Researcher: A phenylalanine on a helix stands out in this site on a putative pterin-4-alpha-carbinolamine dehydratase from Bacillales.

The target sequence is MRRLDGMEIDEYVSRLSSWKLDGKFILKRYRFREFLKGVAFVNDIAELSEERQHHPFISIDYKLVTLRLTTWSAGGLTDLDFELAKKYDEIFEKYTI

The starting nanobody is QVQLQESGGGLVQPGGSLRLSCAASGFTIKKYIMSWVRQAPGEGREWVSFILSKIDFEYYADSVKGRFTIARDNVKNTLYLLMDSLKSDDTAVYYCAKIEIPKGPGVEVYWGQGTQVTVSS

Here is the predicted structure of the unmutated complex.
Amino acid sequence: MRRLDGMEIDEYVSRLSSWKLDGKFILKRYRFREFLKGVAFVNDIAELSEERQHHPFISIDYKLVTLRLTTWSAGGLTDLDFELAKKYDEIFEKYTI
Amino acid sequence: QVQLQESGGGLVQPGGSLRLSCAASGFTIKKYIMSWVRQAPGEGREWVSFILSKIDFEYYADSVKGRFTIARDNVKNTLYLLMDSLKSDDTAVYYCAKIEIPKGPGVEVYWGQGTQVTVSS
């Protein structure tokens, strides 16, 4: 997988909602009204990550779930990181309704 | 019919250890998110630990990290909570929970009856 340059990263980040660039990672914090919805969200994230063999760092602080993504083998961000970020946002919509 | 039966609670001194068991029937624990929840007198429920259904991922509340371990025995269809270095703040009724995520909105929780853990000098 090809490592993206700074202009490519900026373009991707500008099209996403609330994902932030942090060094060679992108990260997003998802806040839930109910703790169990956050847990269910993480379970769905884990399933997709296993299917794609690409995993975020996942942290749960009660009702706050933090995801951080990078491609270690590329030494930075790739198209896959942004593809998954978009899919994680789509999964999150399931738990806001 | 889903049933969860906890056991293994009791009185223990600070620094001691206990192993809680949750015998499950009516479903296969490997296929579901399983959890331990505790409730101290006069307090709300605290989610102590989860074990996910789809990957080997274990969650622990900050209050118990490094001291508690969640585990499944798929042969016995039993969930465990291994509790080490117990403190008085761990005194609570401990519940086993099965977490079910239906297709629609919401999350359903199936509770056991609970087992009392008392940490006292």

How do they meet?

Modeller: That residue is the target's F35, numbering each chain sequentially rather than by an antibody scheme. The binder's W47, F50 and Y59 gather around it, while other CDR residues lie along the same helix. Every structure and every effect on binding we discuss is predicted by computation, not measured.

Researcher: What does S53L, in the binder's CDR2, do?

Modeller: Predicted binding is stronger, and this mutant becomes the running best. The serine hydrogen-bonds to the target's N43, whereas the leucine has no lasting target contact. Meanwhile, the binder's I101 comes to rest against N43. That may compensate, but the contacts offer no direct explanation for the gain.

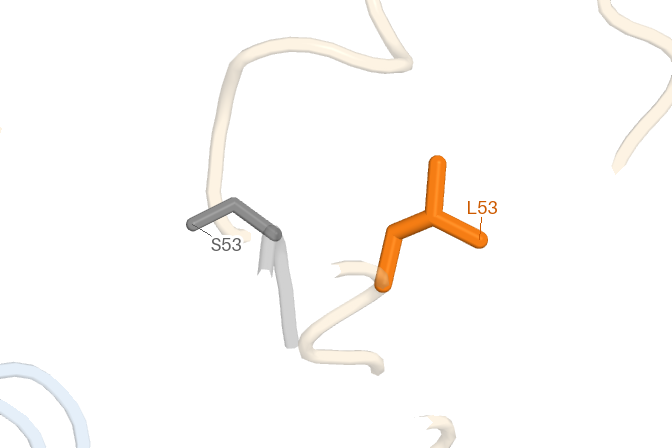
S53L, with the old binder laid onto the new pose, has the old side chain in gray and the new in orange; target residues, blue in close-ups, are too distant to be drawn here. Only one of the repeated predictions is pictured each time, with dashes for its possible hydrogen bonds; the description keeps to bonds found in a majority of the models.

Researcher: On top of that, what about K54M and F57L in CDR2, with I101V and G104S in CDR3?

Modeller: Together they are predicted to stabilize the complex, so all four carry forward. M54 gives up lysine's salt bridge to the target's E47 but lies along A46, E47 and E50. L57 keeps contact with the target's I58 and loses I60. V101 meets the target's A40 and N43 as isoleucine does, and S104 has no steady partner where glycine grazes the target's K94. The binder's Y59 also gains the target's Y62. No single swap can take the credit.

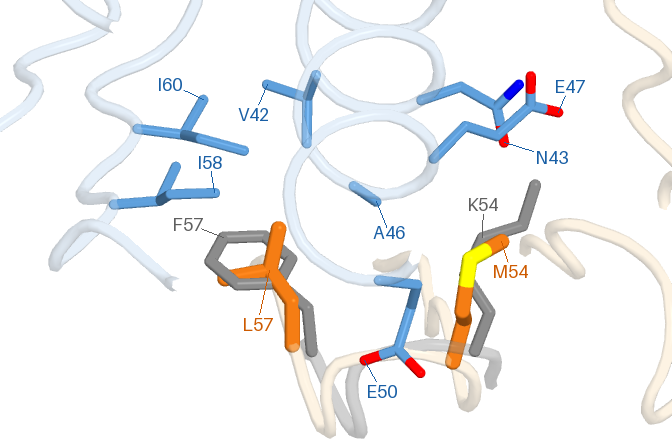
K54M and F57L are shown with target residues including A46, E47, E50, I58 and I60.

Researcher: How does Y59T in CDR2 fare?

Modeller: Predicted binding is far weaker, so the running best keeps Y59. The tyrosine rests against the target's F35, I60 and Y62, while the threonine mutant cannot be placed reliably. A short, branched side chain probably cannot span that largely nonpolar patch.

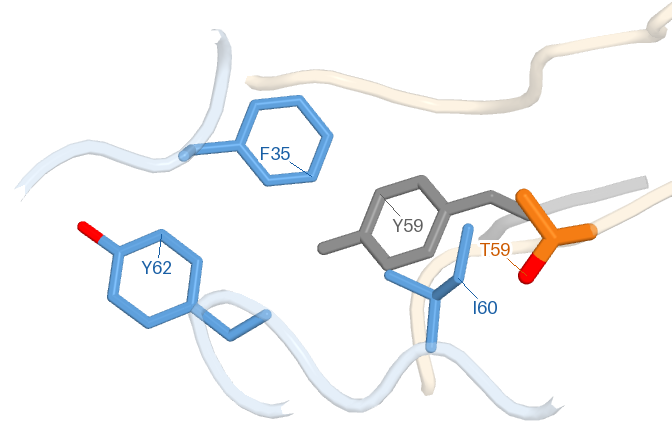
Y59T is shown beside the target's F35, I60 and Y62.

Researcher: And Y59M at the same position?

Modeller: It too is expected to hurt badly, and is dropped. No dependable binding arrangement emerges. Methionine is long and hydrophobic, so those properties alone seem insufficient; the target's F35, I60 and Y62 may need a broad, rigid ring against them.

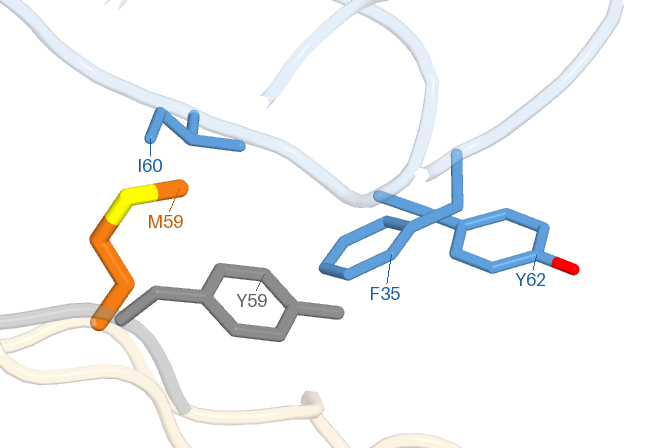
Y59M, laid onto the earlier design's pose, appears with the target's F35, I60 and Y62.

Researcher: What happens with L57Y, also in CDR2?

Modeller: This mutant is expected to be a much weaker binder, and L57 stays. Leucine touches the target's I58; tyrosine keeps that, reaches I60 and hydrogen-bonds to its backbone. Elsewhere, though, the binder's Y59 loses the target's Y62, and the binder's I99 loses the target's V39. Accommodating the tyrosine may shift the binder, so a local gain costs packing across the interface.

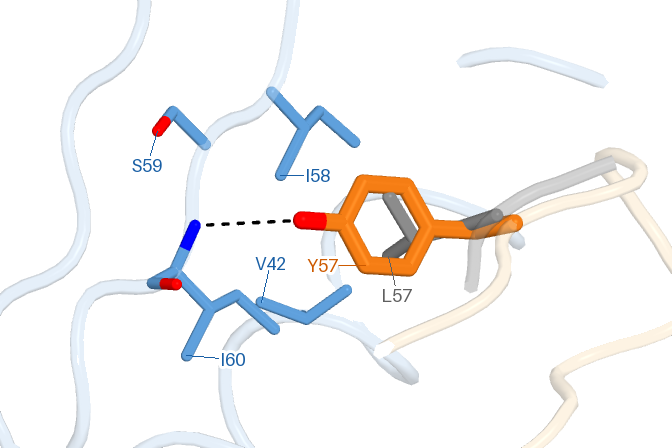
L57Y is drawn with the target's V42, I58, S59 and I60.

Researcher: What about F50M, at the start of CDR2?

Modeller: The swap is predicted to destabilize the complex and is not kept. Phenylalanine contacts the target's F35, V39 and I60, while methionine retains only F35 and V39. The ring appears better shaped to bridge the helix and the strand carrying I60.

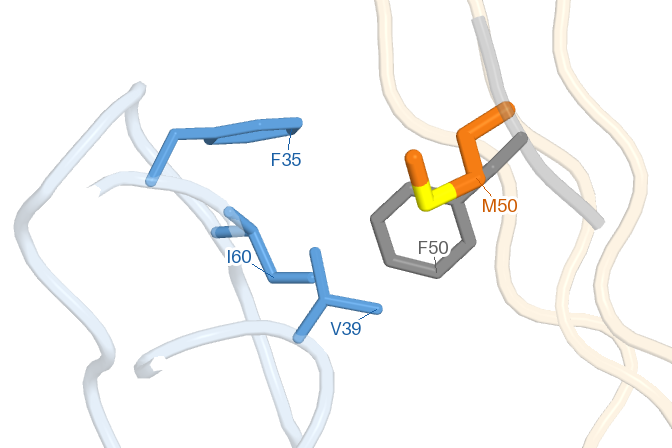
F50M appears alongside the target's F35, V39 and I60.

Researcher: What does G106N do in CDR3?

Modeller: It is expected to help, and it joins the running best. Neither glycine nor asparagine holds a steady target contact here, but the neighbours gain some. The binder's S104 now hydrogen-bonds to the target's D44 and Y95, and the backbone of its P105 to the target's K37. Asparagine is less flexible than glycine and may favor a loop shape that presents those groups.

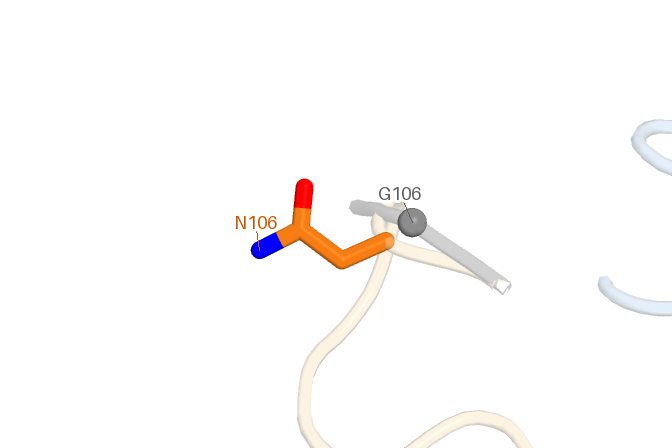
G106N is shown with no target residue near enough to draw.

Researcher: How about I33Y in CDR1?

Modeller: Predicted binding is much weaker, so I33 remains. Isoleucine sits against the target's V39 and N43; with tyrosine, the binder's placement becomes uncertain. The space against the helix is plausibly too tight for the larger ring.

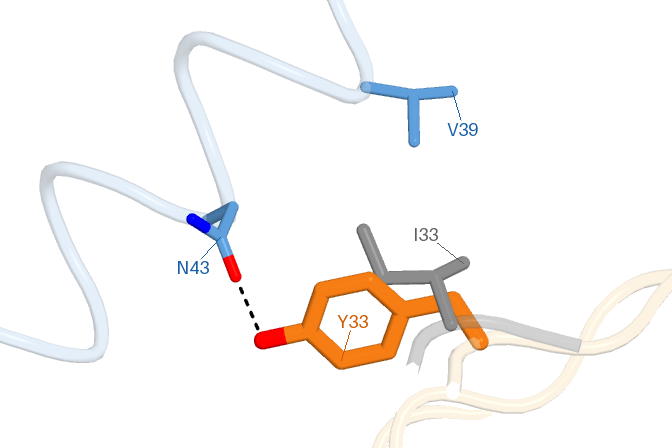
I33Y is drawn beside the target's V39 and N43.

Researcher: Back in CDR2, what comes of M54L?

Modeller: Predicted binding is about the same, and the running best retains M54. Both side chains lie against the target's A46, E47 and E50, suggesting that this surface has no particular need for methionine's sulfur or unbranched shape.

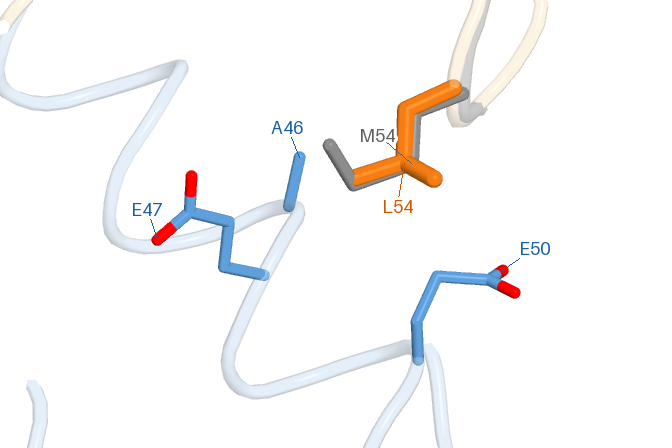
M54L is shown with the target's A46, E47 and E50.

Researcher: And S104H in CDR3?

Modeller: That swap is expected to hurt, so serine stays. Histidine preserves the hydrogen bonds to the target's D44 and Y95 and adds packing against D44 and K94, but the binder's P105 loses its contact with K94. The bulkier ring may displace its neighbour at a cost greater than its own contribution.

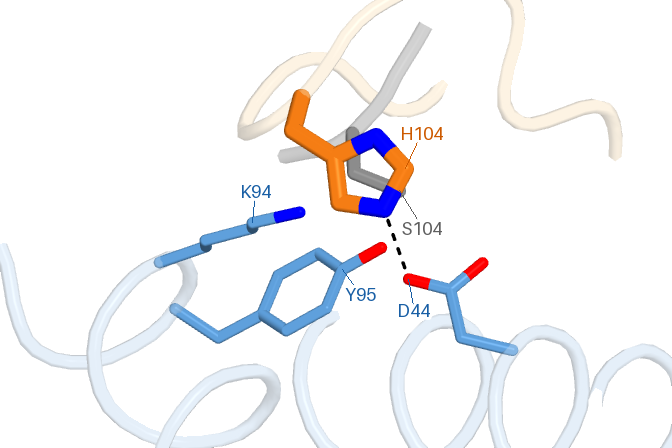
S104H appears with the target's D44, K94 and Y95.

Researcher: What if L52V, L57F and Y59F in CDR2 come together with V101E in CDR3?

Modeller: The set is predicted to destabilize the complex severely, and none of it is kept. In the running best, L52 and L57 only brush the target, Y59 covers the patch around the target's F35, and V101 meets the target's A40 and N43. The mutant has no trustworthy pose for comparison. Glutamate near the target's acidic D44 and E47 could be repelled, but its effect cannot be separated from the others, including the loss of tyrosine's hydroxyl.

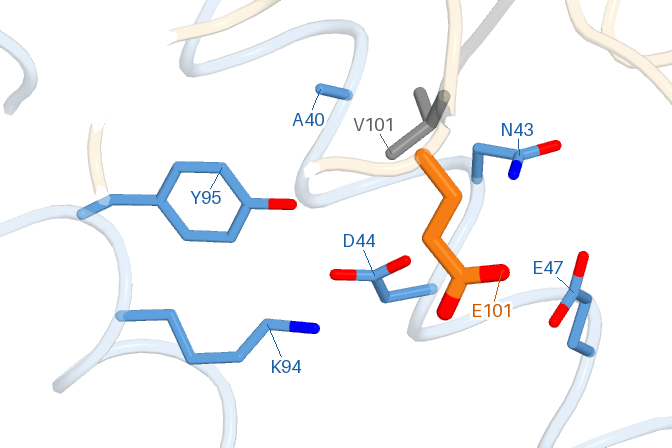
V101E is shown among the target's A40, N43, D44, E47, K94 and Y95.

Researcher: How does a mutant with I33S in CDR1, M54R and L57F in CDR2, and P105E in CDR3 fare?

Modeller: It is expected to be a far weaker binder, leaving the running best unchanged. Its position on the target is unresolved. Serine offers less nonpolar surface than I33 to the target's V39 and N43. Glutamate removes the proline ring that rests on the target's K94 and Y95. Either could matter, as could the two CDR2 swaps.

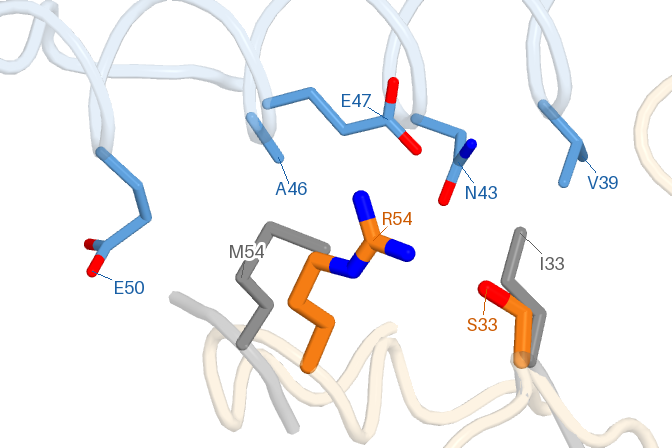
M54R and I33S, with the mutant laid onto the earlier design's pose, appear beside the target's V39, N43, A46, E47 and E50.

Researcher: What does M54K, restoring the original CDR2 lysine, do alone?

Modeller: Predicted binding is essentially unchanged, so M54 stays. Lysine keeps contact with the target's A46 and E50 and forms a salt bridge with E47, where methionine simply packs. The two appear to be an even trade, which suggests K54M may not drive the earlier combined gain.

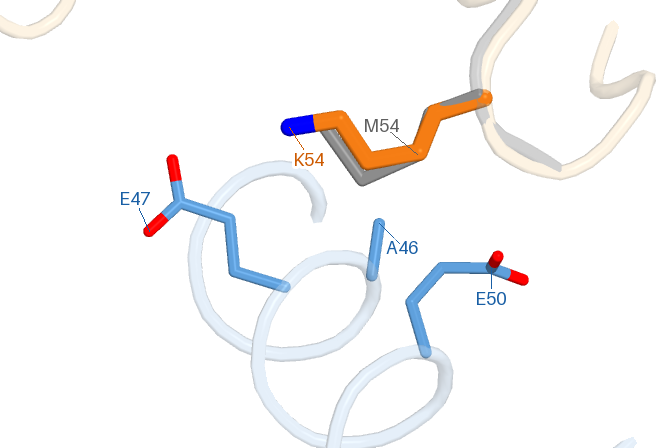
M54K is drawn with the target's A46, E47 and E50.

Researcher: What about I55M and Y59I in CDR2, plus V101S and P105V in CDR3?

Modeller: These are expected to hurt greatly and are all discarded. No convincing complex emerges. Each swap alters a contact with the target: I55 with A46, Y59 with F35, I60 and Y62, V101 with A40 and N43, and P105 with K37, K94 and Y95. Losing the ring at 59 is a reasonable suspect given the single swaps there, but this mutant does not isolate it.

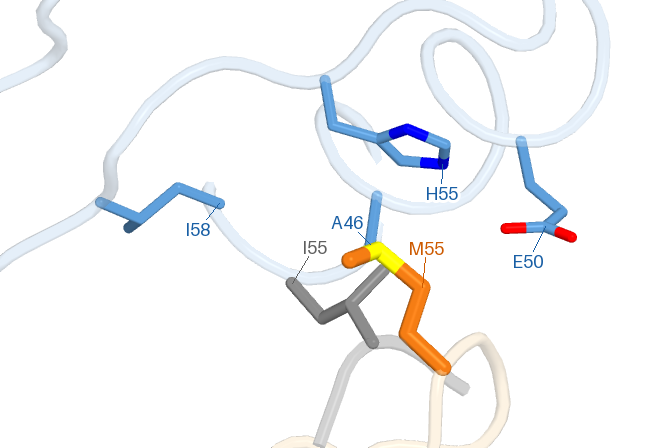
I55M is shown near the target's A46, E50, H55 and I58.

Researcher: And M54E in CDR2?

Modeller: Predicted binding is weaker, and methionine is retained. Glutamate loses the contacts with the target's A46 and E47, touching only E50 and bringing like charges together. Since methionine, leucine and lysine fare alike here, repulsion from this acidic stretch is the likely cause.

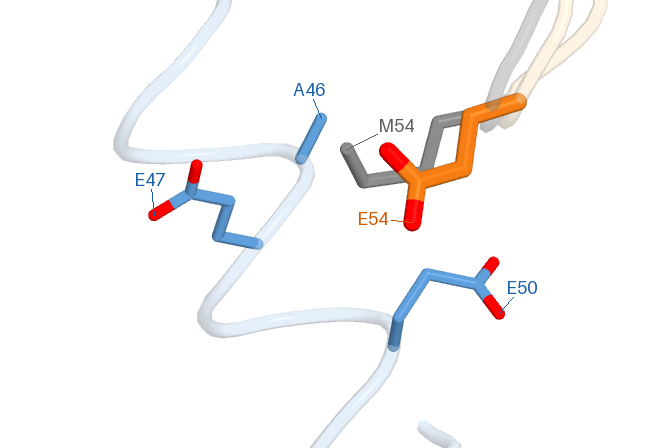
M54E appears beside the target's A46, E47 and E50.

Researcher: What happens with P105Y in CDR3?

Modeller: It is predicted to destabilize the complex markedly, so proline stays. Tyrosine still lies against the target's K94 and Y95, but the backbone hydrogen bond to K37 disappears, as do those from the binder's S104 to the target's D44 and Y95. Proline's constrained backbone probably holds the loop in a shape that permits these bonds.

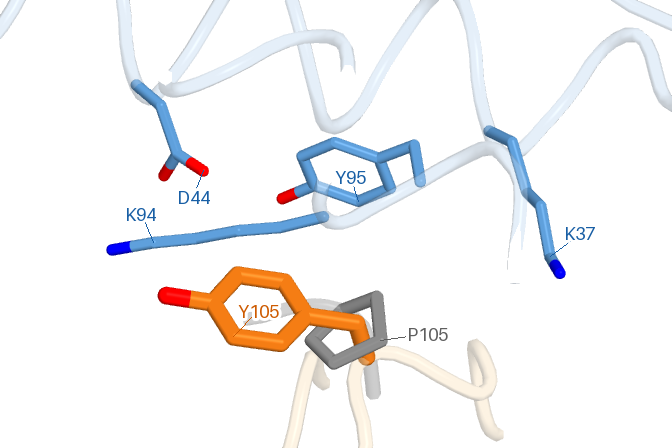
P105Y is drawn with the target's K37, D44, K94 and Y95.

Researcher: How does F50H in CDR2 compare?

Modeller: This mutant is expected to be a much weaker binder and is set aside. Phenylalanine nestles among the target's F35, V39 and I60, whereas histidine yields no reliable pose. Because nonpolar methionine costs less, burying a polar ring in this patch seems worse than giving up the ring.

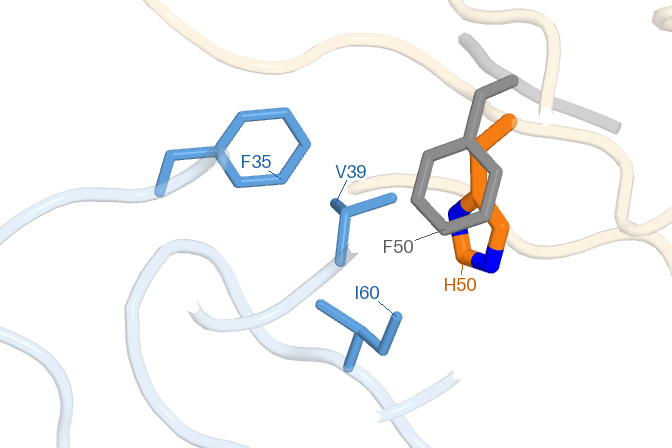
F50H is shown with the target's F35, V39 and I60.

Researcher: Which design is best overall?

Modeller: The one carrying S53L, K54M, F57L, I101V, G104S and G106N. Its predicted binding is far stronger than the starting nanobody's, and its interface is modelled with confidence.

Its sequence is QVQLQESGGGLVQPGGSLRLSCAASGFTIKKYIMSWVRQAPGEGREWVSFILLMIDLEYYADSVKGRFTIARDNVKNTLYLLMDSLKSDDTAVYYCAKIEVPKSPNVEVYWGQGTQVTVSS

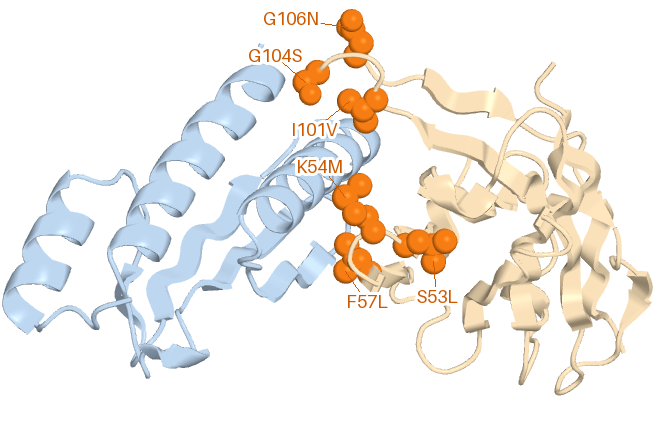
The whole final complex has the target in pale blue, the binder in pale orange and side chains that differ from the start as orange spheres.

Researcher: What does this target want from a binder?

Modeller: The predictions favor large, mostly nonpolar rings at binder positions 50 and 59, with phenylalanine and tyrosine covering the target's F35, V39, I60 and Y62. Along the helix they favor an aliphatic side chain such as I33. The binder's W47, I55, I99, V101, V107 and V109 extend that hydrophobic surface, though none is tested alone. Position 54 accepts methionine, leucine or lysine.

In CDR3, they favor a small hydrogen-bonding serine at 104, proline at 105 and asparagine over glycine at 106, a combination that lets the loop engage the target's K37, D44, K94 and Y95.

They argue against negative charge at 54, histidine or methionine at 50, losing the ring at 59, histidine at 104, and tyrosine at 33, 57 or 105. On this target, a larger side chain that adds contacts is still expected to hurt when other binder residues lose theirs.